Student: How does a nanobody grip a site that mixes charged side chains, small hydrophobic patches and exposed backbone?

The target is arsenate reductase: MEIWINPACSKCRSALSVLDAEAAEYTVRRYLDDPPDEAEIREVLTRLGLEPWDIARTGEARAAELGMDAWPRDAQTRDRWICALAEHPILIQRPIITADDGSAVIGRSEEAVRDALSRPSPGDAGA

The starting nanobody is: EVQLVESGGGVVQPGGSLRLSCVASRIISSLDGMAWYRQTPGNQRDWLATILSFDIALYADSVKGRFTVSRDNAKNTVYLQMNSLRPEDTALYYCRDSSRNYWGQGTLVTVSS

Tutor: It has to match shape while replacing the hydrogen bonds that polar groups make with water. All structures and binding effects here are computed from models, not measured. Numbering runs sequentially along each chain.

Student: Following S to L at position 99, in CDR3, how does the binder compare with its parent?

Tutor: It is predicted to bind far worse. Leucine still touches target T27, but binder positions 98 and 99 both lose backbone hydrogen bonds to target Y26. Its bulk may displace the loop.

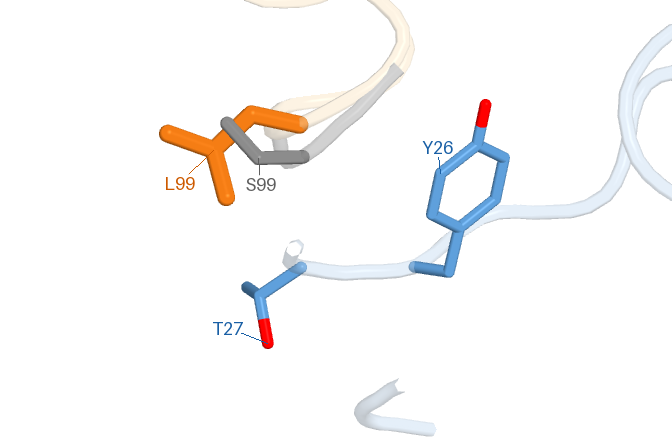
S to L at position 99, with the old side chain gray, the new one orange, and target Y26 and T27 blue. These views use one predicted model apiece and draw its polar contacts as dashes; some don't hold up in repeat predictions, and the text doesn't count them.

Student: What happens with S to A at position 98?

Tutor: Predicted binding is roughly unchanged, so the parent stays. Alanine still rests against target Y26 but loses the backbone bond, suggesting that bond alone is dispensable.

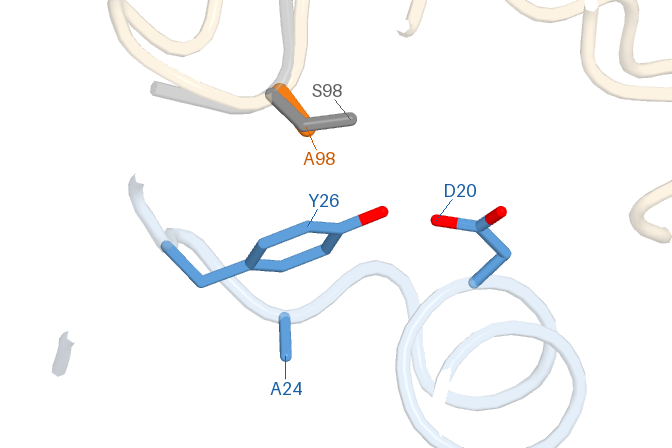
S to A at position 98, with target D20, A24 and Y26.

Student: Would R to F at position 96 bind weaker or stronger?

Tutor: Far weaker, by prediction. In CDR3, R96 hydrogen-bonds to the backbone of target A23 and A24. A phenyl ring cannot do that, and the variant has no reliable modelled placement.

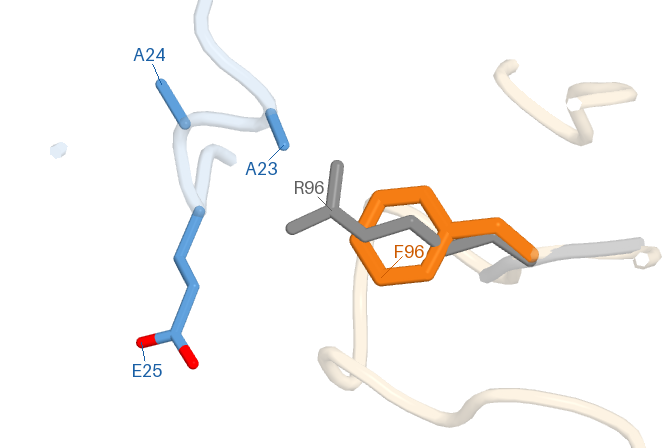
R to F at position 96, overlaid on the parent's pose, with target A23, A24 and E25.

Student: True or false: A to Q at position 57, in CDR2, strengthens binding.

Tutor: True, predicted binding improves, and this becomes the parent. Alanine has no lasting contact, whereas Q57's backbone bonds to target R13. Binder F54 also meets target R30, while binder L52 loosens from target I5 and L16, so the loop may settle differently.

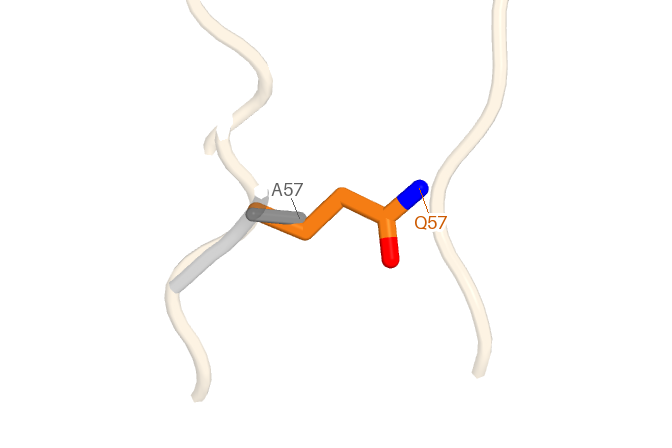
A to Q at position 57, with no target residue near enough to draw.

Student: Is combining D to V at position 32, L to I at position 58 and S to I at position 99 harmful or helpful?

Tutor: Very harmful, the prediction says, leaving no trustworthy pose. In the parent, D32 grazes target T27 and V28, L58 lies against target R13 and L16, and S99 brushes target Y26 and T27. No single mutation can be blamed.

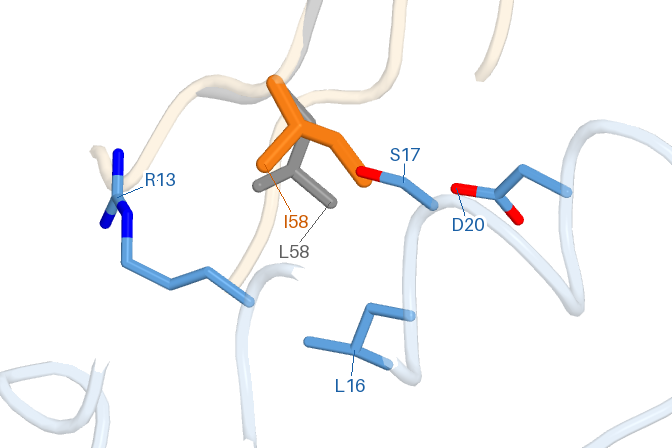
L to I at position 58, overlaid on the parent's pose, with target R13, L16, S17 and D20.

Student: Tell me whether Q to N at position 57, L to F at position 58 and N to E at position 101 leave binding better or worse.

Tutor: Far worse, as modelled. N57 loses the bond to target R13, F58 shifts from that arginine toward target S17, and E101 puts negative charge beside target E25. Any could hurt, despite a new salt bridge from binder D32 to target R30.

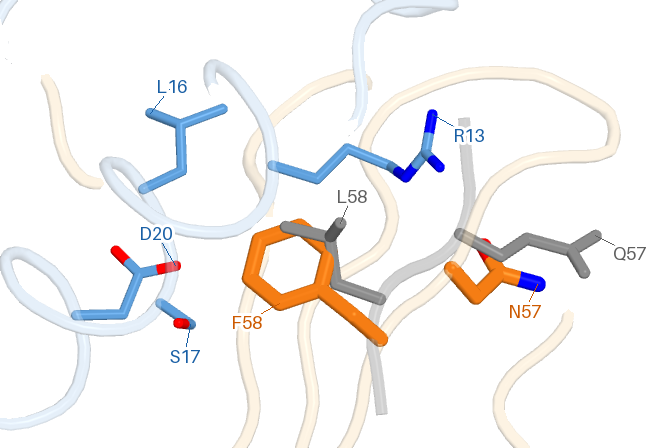
L to F at position 58 and Q to N at position 57, with target R13, L16 and S17.

Student: How does a variant compare that has S to Y at position 29 and L to I at positions 52 and 58?

Tutor: It is predicted to bind better and becomes the parent. Where L52 only skims the surface, I52 sits against the target's hydrophobic L16 and V28. I58 keeps leucine's partners, and position 29 makes no stable contact either way. Target R30 trades binder F54 for L31 and a salt bridge with D55. The credit cannot be divided.

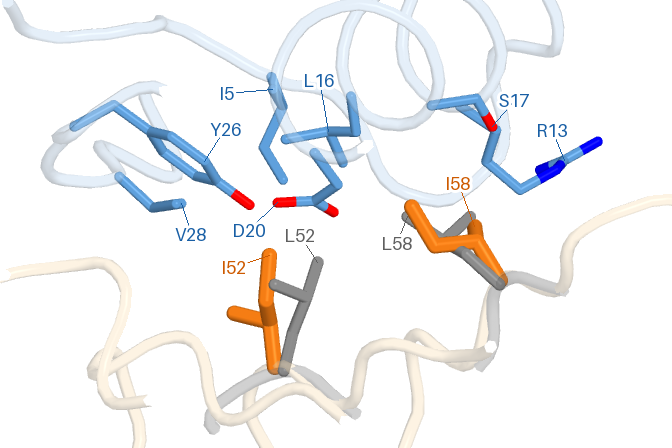
L to I at positions 52 and 58, with target R13, L16 and V28.

Student: What if we go with S to V at position 53?

Tutor: Predicted binding gets weaker. Serine's glancing contact with target R30 disappears, which seems too little to explain the drop.

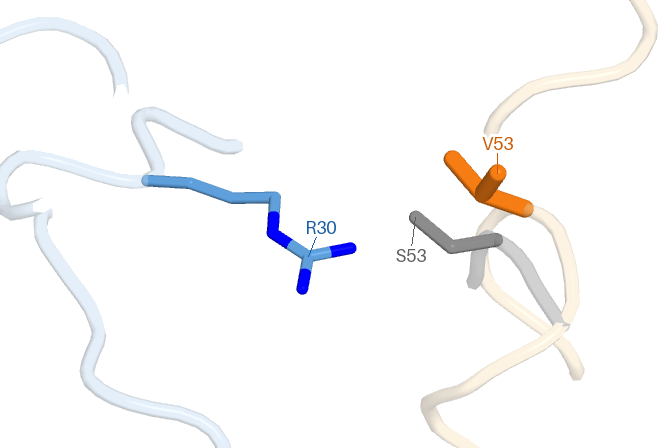
S to V at position 53, with target R30.

Student: Would G to V at position 33 plus S to G at position 53 bind weaker or stronger?

Tutor: Stronger, by prediction, and both carry forward. In CDR1, V33 reaches target Y26, which glycine does not, while G53 still grazes target R30. Hydrogen bonds appear from the binder's I52 and D55 backbones to target R30 and R13 respectively, and from binder S99 to target Y26's backbone. Valine may fill a gap while glycine relaxes CDR2.

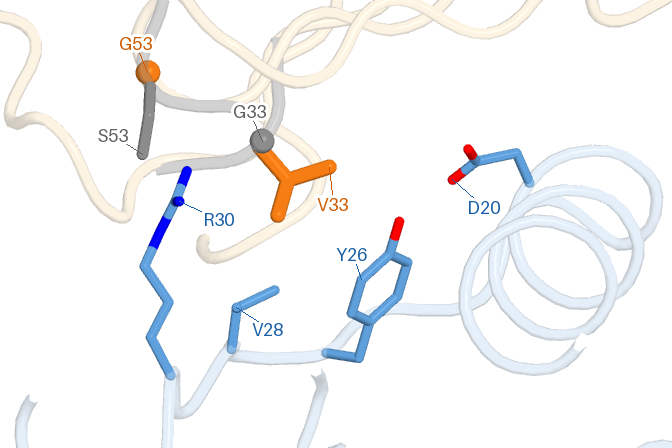
G to V at position 33 and S to G at position 53, with target Y26, V28 and R30.

Student: True or false: R to I at position 96 strengthens binding.

Tutor: False; computed binding gets much weaker. Isoleucine loses arginine's hold on target A23 and A24. Like phenylalanine, its side chain donates no hydrogen bonds, the likely shared problem.

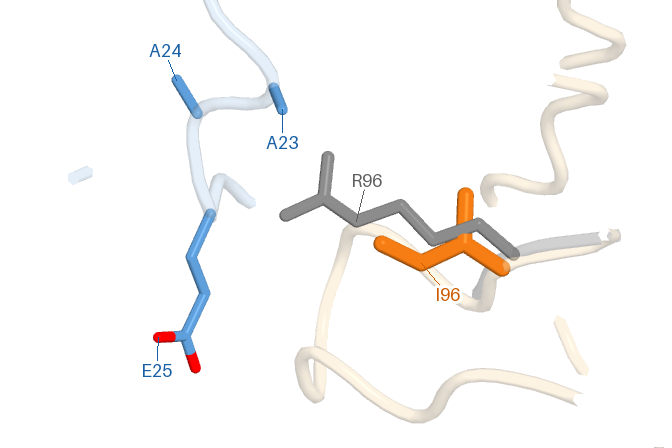
R to I at position 96, with target A23, A24 and E25.

Student: Is G to R at position 53 with R to N at position 100 harmful or helpful?

Tutor: Harmful, in the model. Before and after, these positions only brush target R30 and E25 respectively. Positive charge near R30, or its removal near E25, might be unfavorable, but the contacts don't settle it.

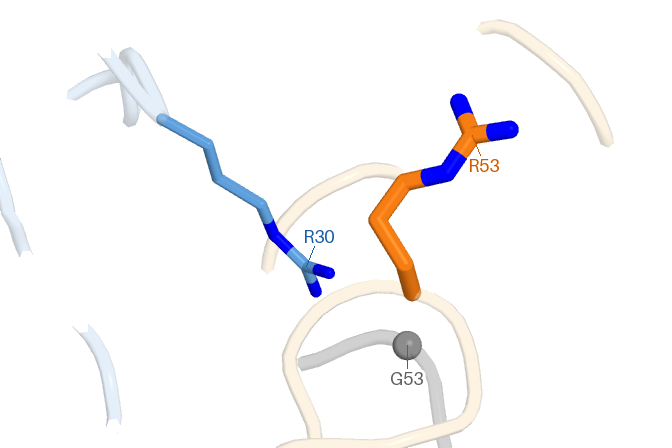
G to R at position 53, with target R30.

Student: Do I to V at position 52 and D to E at position 55 leave binding better or worse?

Tutor: Neither; predicted binding looks about equal, so the parent stays. V52 touches target V28 instead of L16 and R30. E55 keeps the salt bridge to target R30 and the bond to R13, and its added packing on target P7 and R30 may compensate.

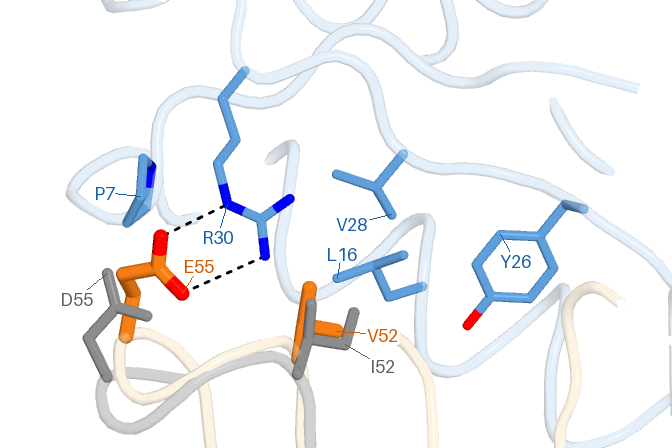
I to V at position 52 and D to E at position 55, with target P7, L16, V28 and R30.

Student: Following I to L at position 52, D to A at position 55 and N to D at position 101, how does binding compare?

Tutor: It is predicted to be worse. L52 also exchanges target L16 and R30 for V28, A55 loses the links to target R13 and R30, and D101 brings like charge to target E25. Both charge changes are plausible causes, though neither is isolated.

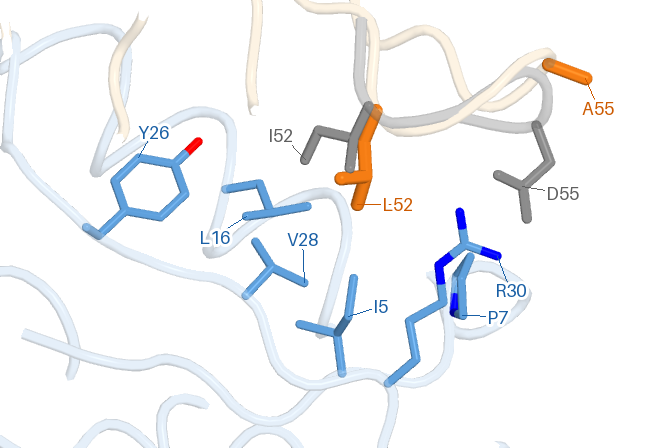
I to L at position 52 and D to A at position 55, with target L16, V28 and R30.

Student: What happens with S to N at position 98?

Tutor: Little changes in the prediction, and serine stays. Asparagine keeps the backbone pairing with target Y26 and adds a hydrogen bond to target D20, perhaps merely replacing one with water.

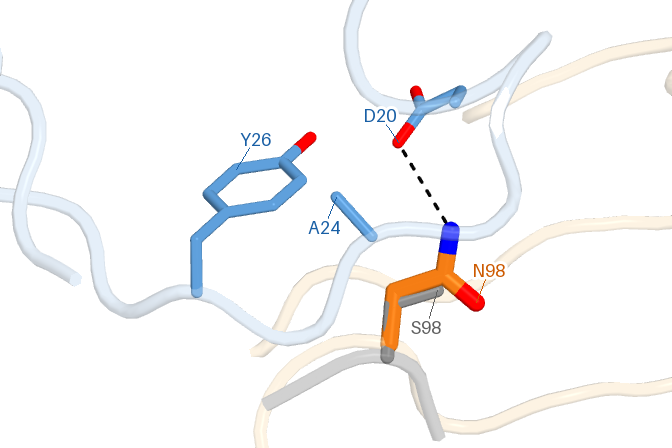
S to N at position 98, with target D20, A24 and Y26.

Student: Would S to L at position 99 make the current parent bind weaker or stronger?

Tutor: Much weaker, as computed. Leucine leans on target T27, but the hydrogen bonds from binder positions 98 and 99 to target Y26 vanish again, suggesting a poor fit for bulk.

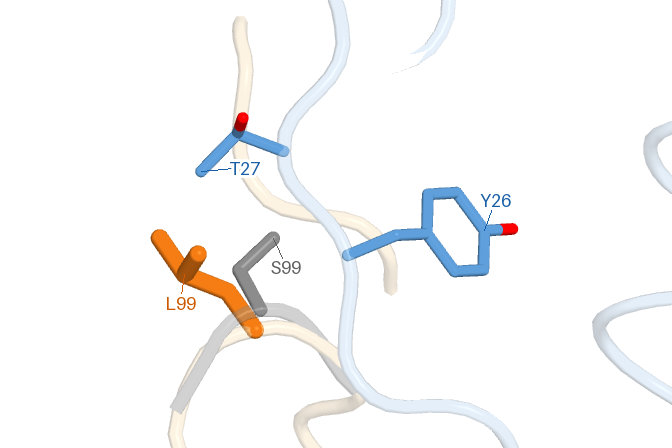
S to L at position 99, with target Y26 and T27.

Student: True or false: I to L at position 58 strengthens binding.

Tutor: False; predicted binding is essentially unchanged, and isoleucine stays. Either isomer covers target R13 and L16, which apparently suffices even though binder I52 and D55 lose their backbone bonds.

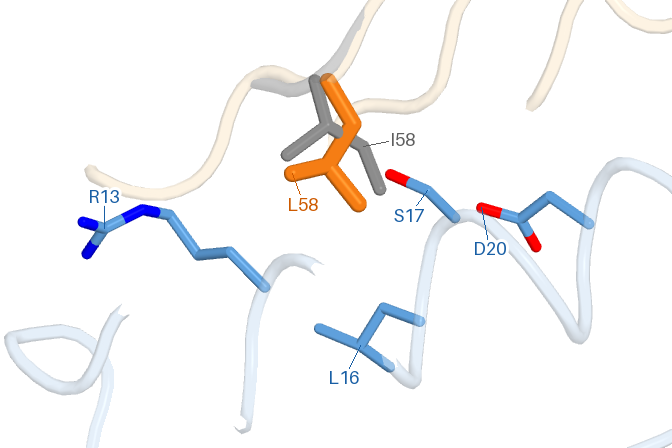
I to L at position 58, with target R13, L16, S17 and D20.

Student: Which design is best overall?

Tutor: The one carrying Y29, V33, I52, G53, Q57 and I58, predicted to bind far better than the start, with a confidently modelled interface: EVQLVESGGGVVQPGGSLRLSCVASRIIYSLDVMAWYRQTPGNQRDWLATIIGFDIQIYADSVKGRFTVSRDNAKNTVYLQMNSLRPEDTALYYCRDSSRNYWGQGTLVTVSS

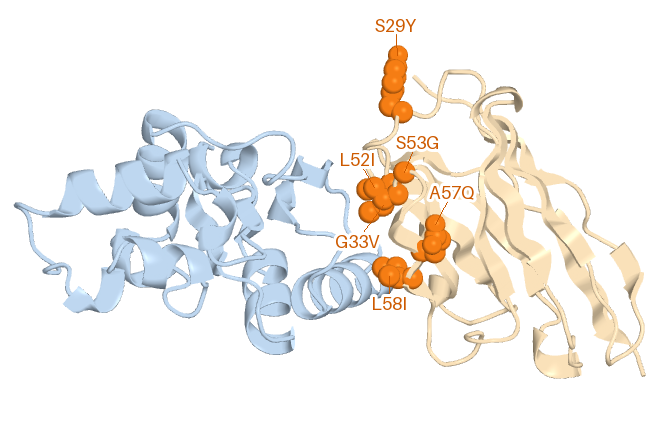
The final complex, with the target pale blue, the binder pale orange and side chains differing from the start as orange spheres.

Student: So what does this target want from a binder?

Tutor: The predictions favor hydrogen bonds to its exposed backbone, from binder R96 and a small, polar S99. They favor hydrophobic side chains at binder positions 33, 52 and 58, against target Y26 and L16, and probably an acid at 55 facing target R30. Q57 helps, seemingly through its backbone, while position 98 tolerates alanine or asparagine. The binder's framework Y37, W47 and T50 surround target D20, though no variant tests them.

The predictions disfavor hydrophobic replacements at binder positions 96 and 99 and, less certainly, larger residues at 53 or an acid at 101 beside target E25.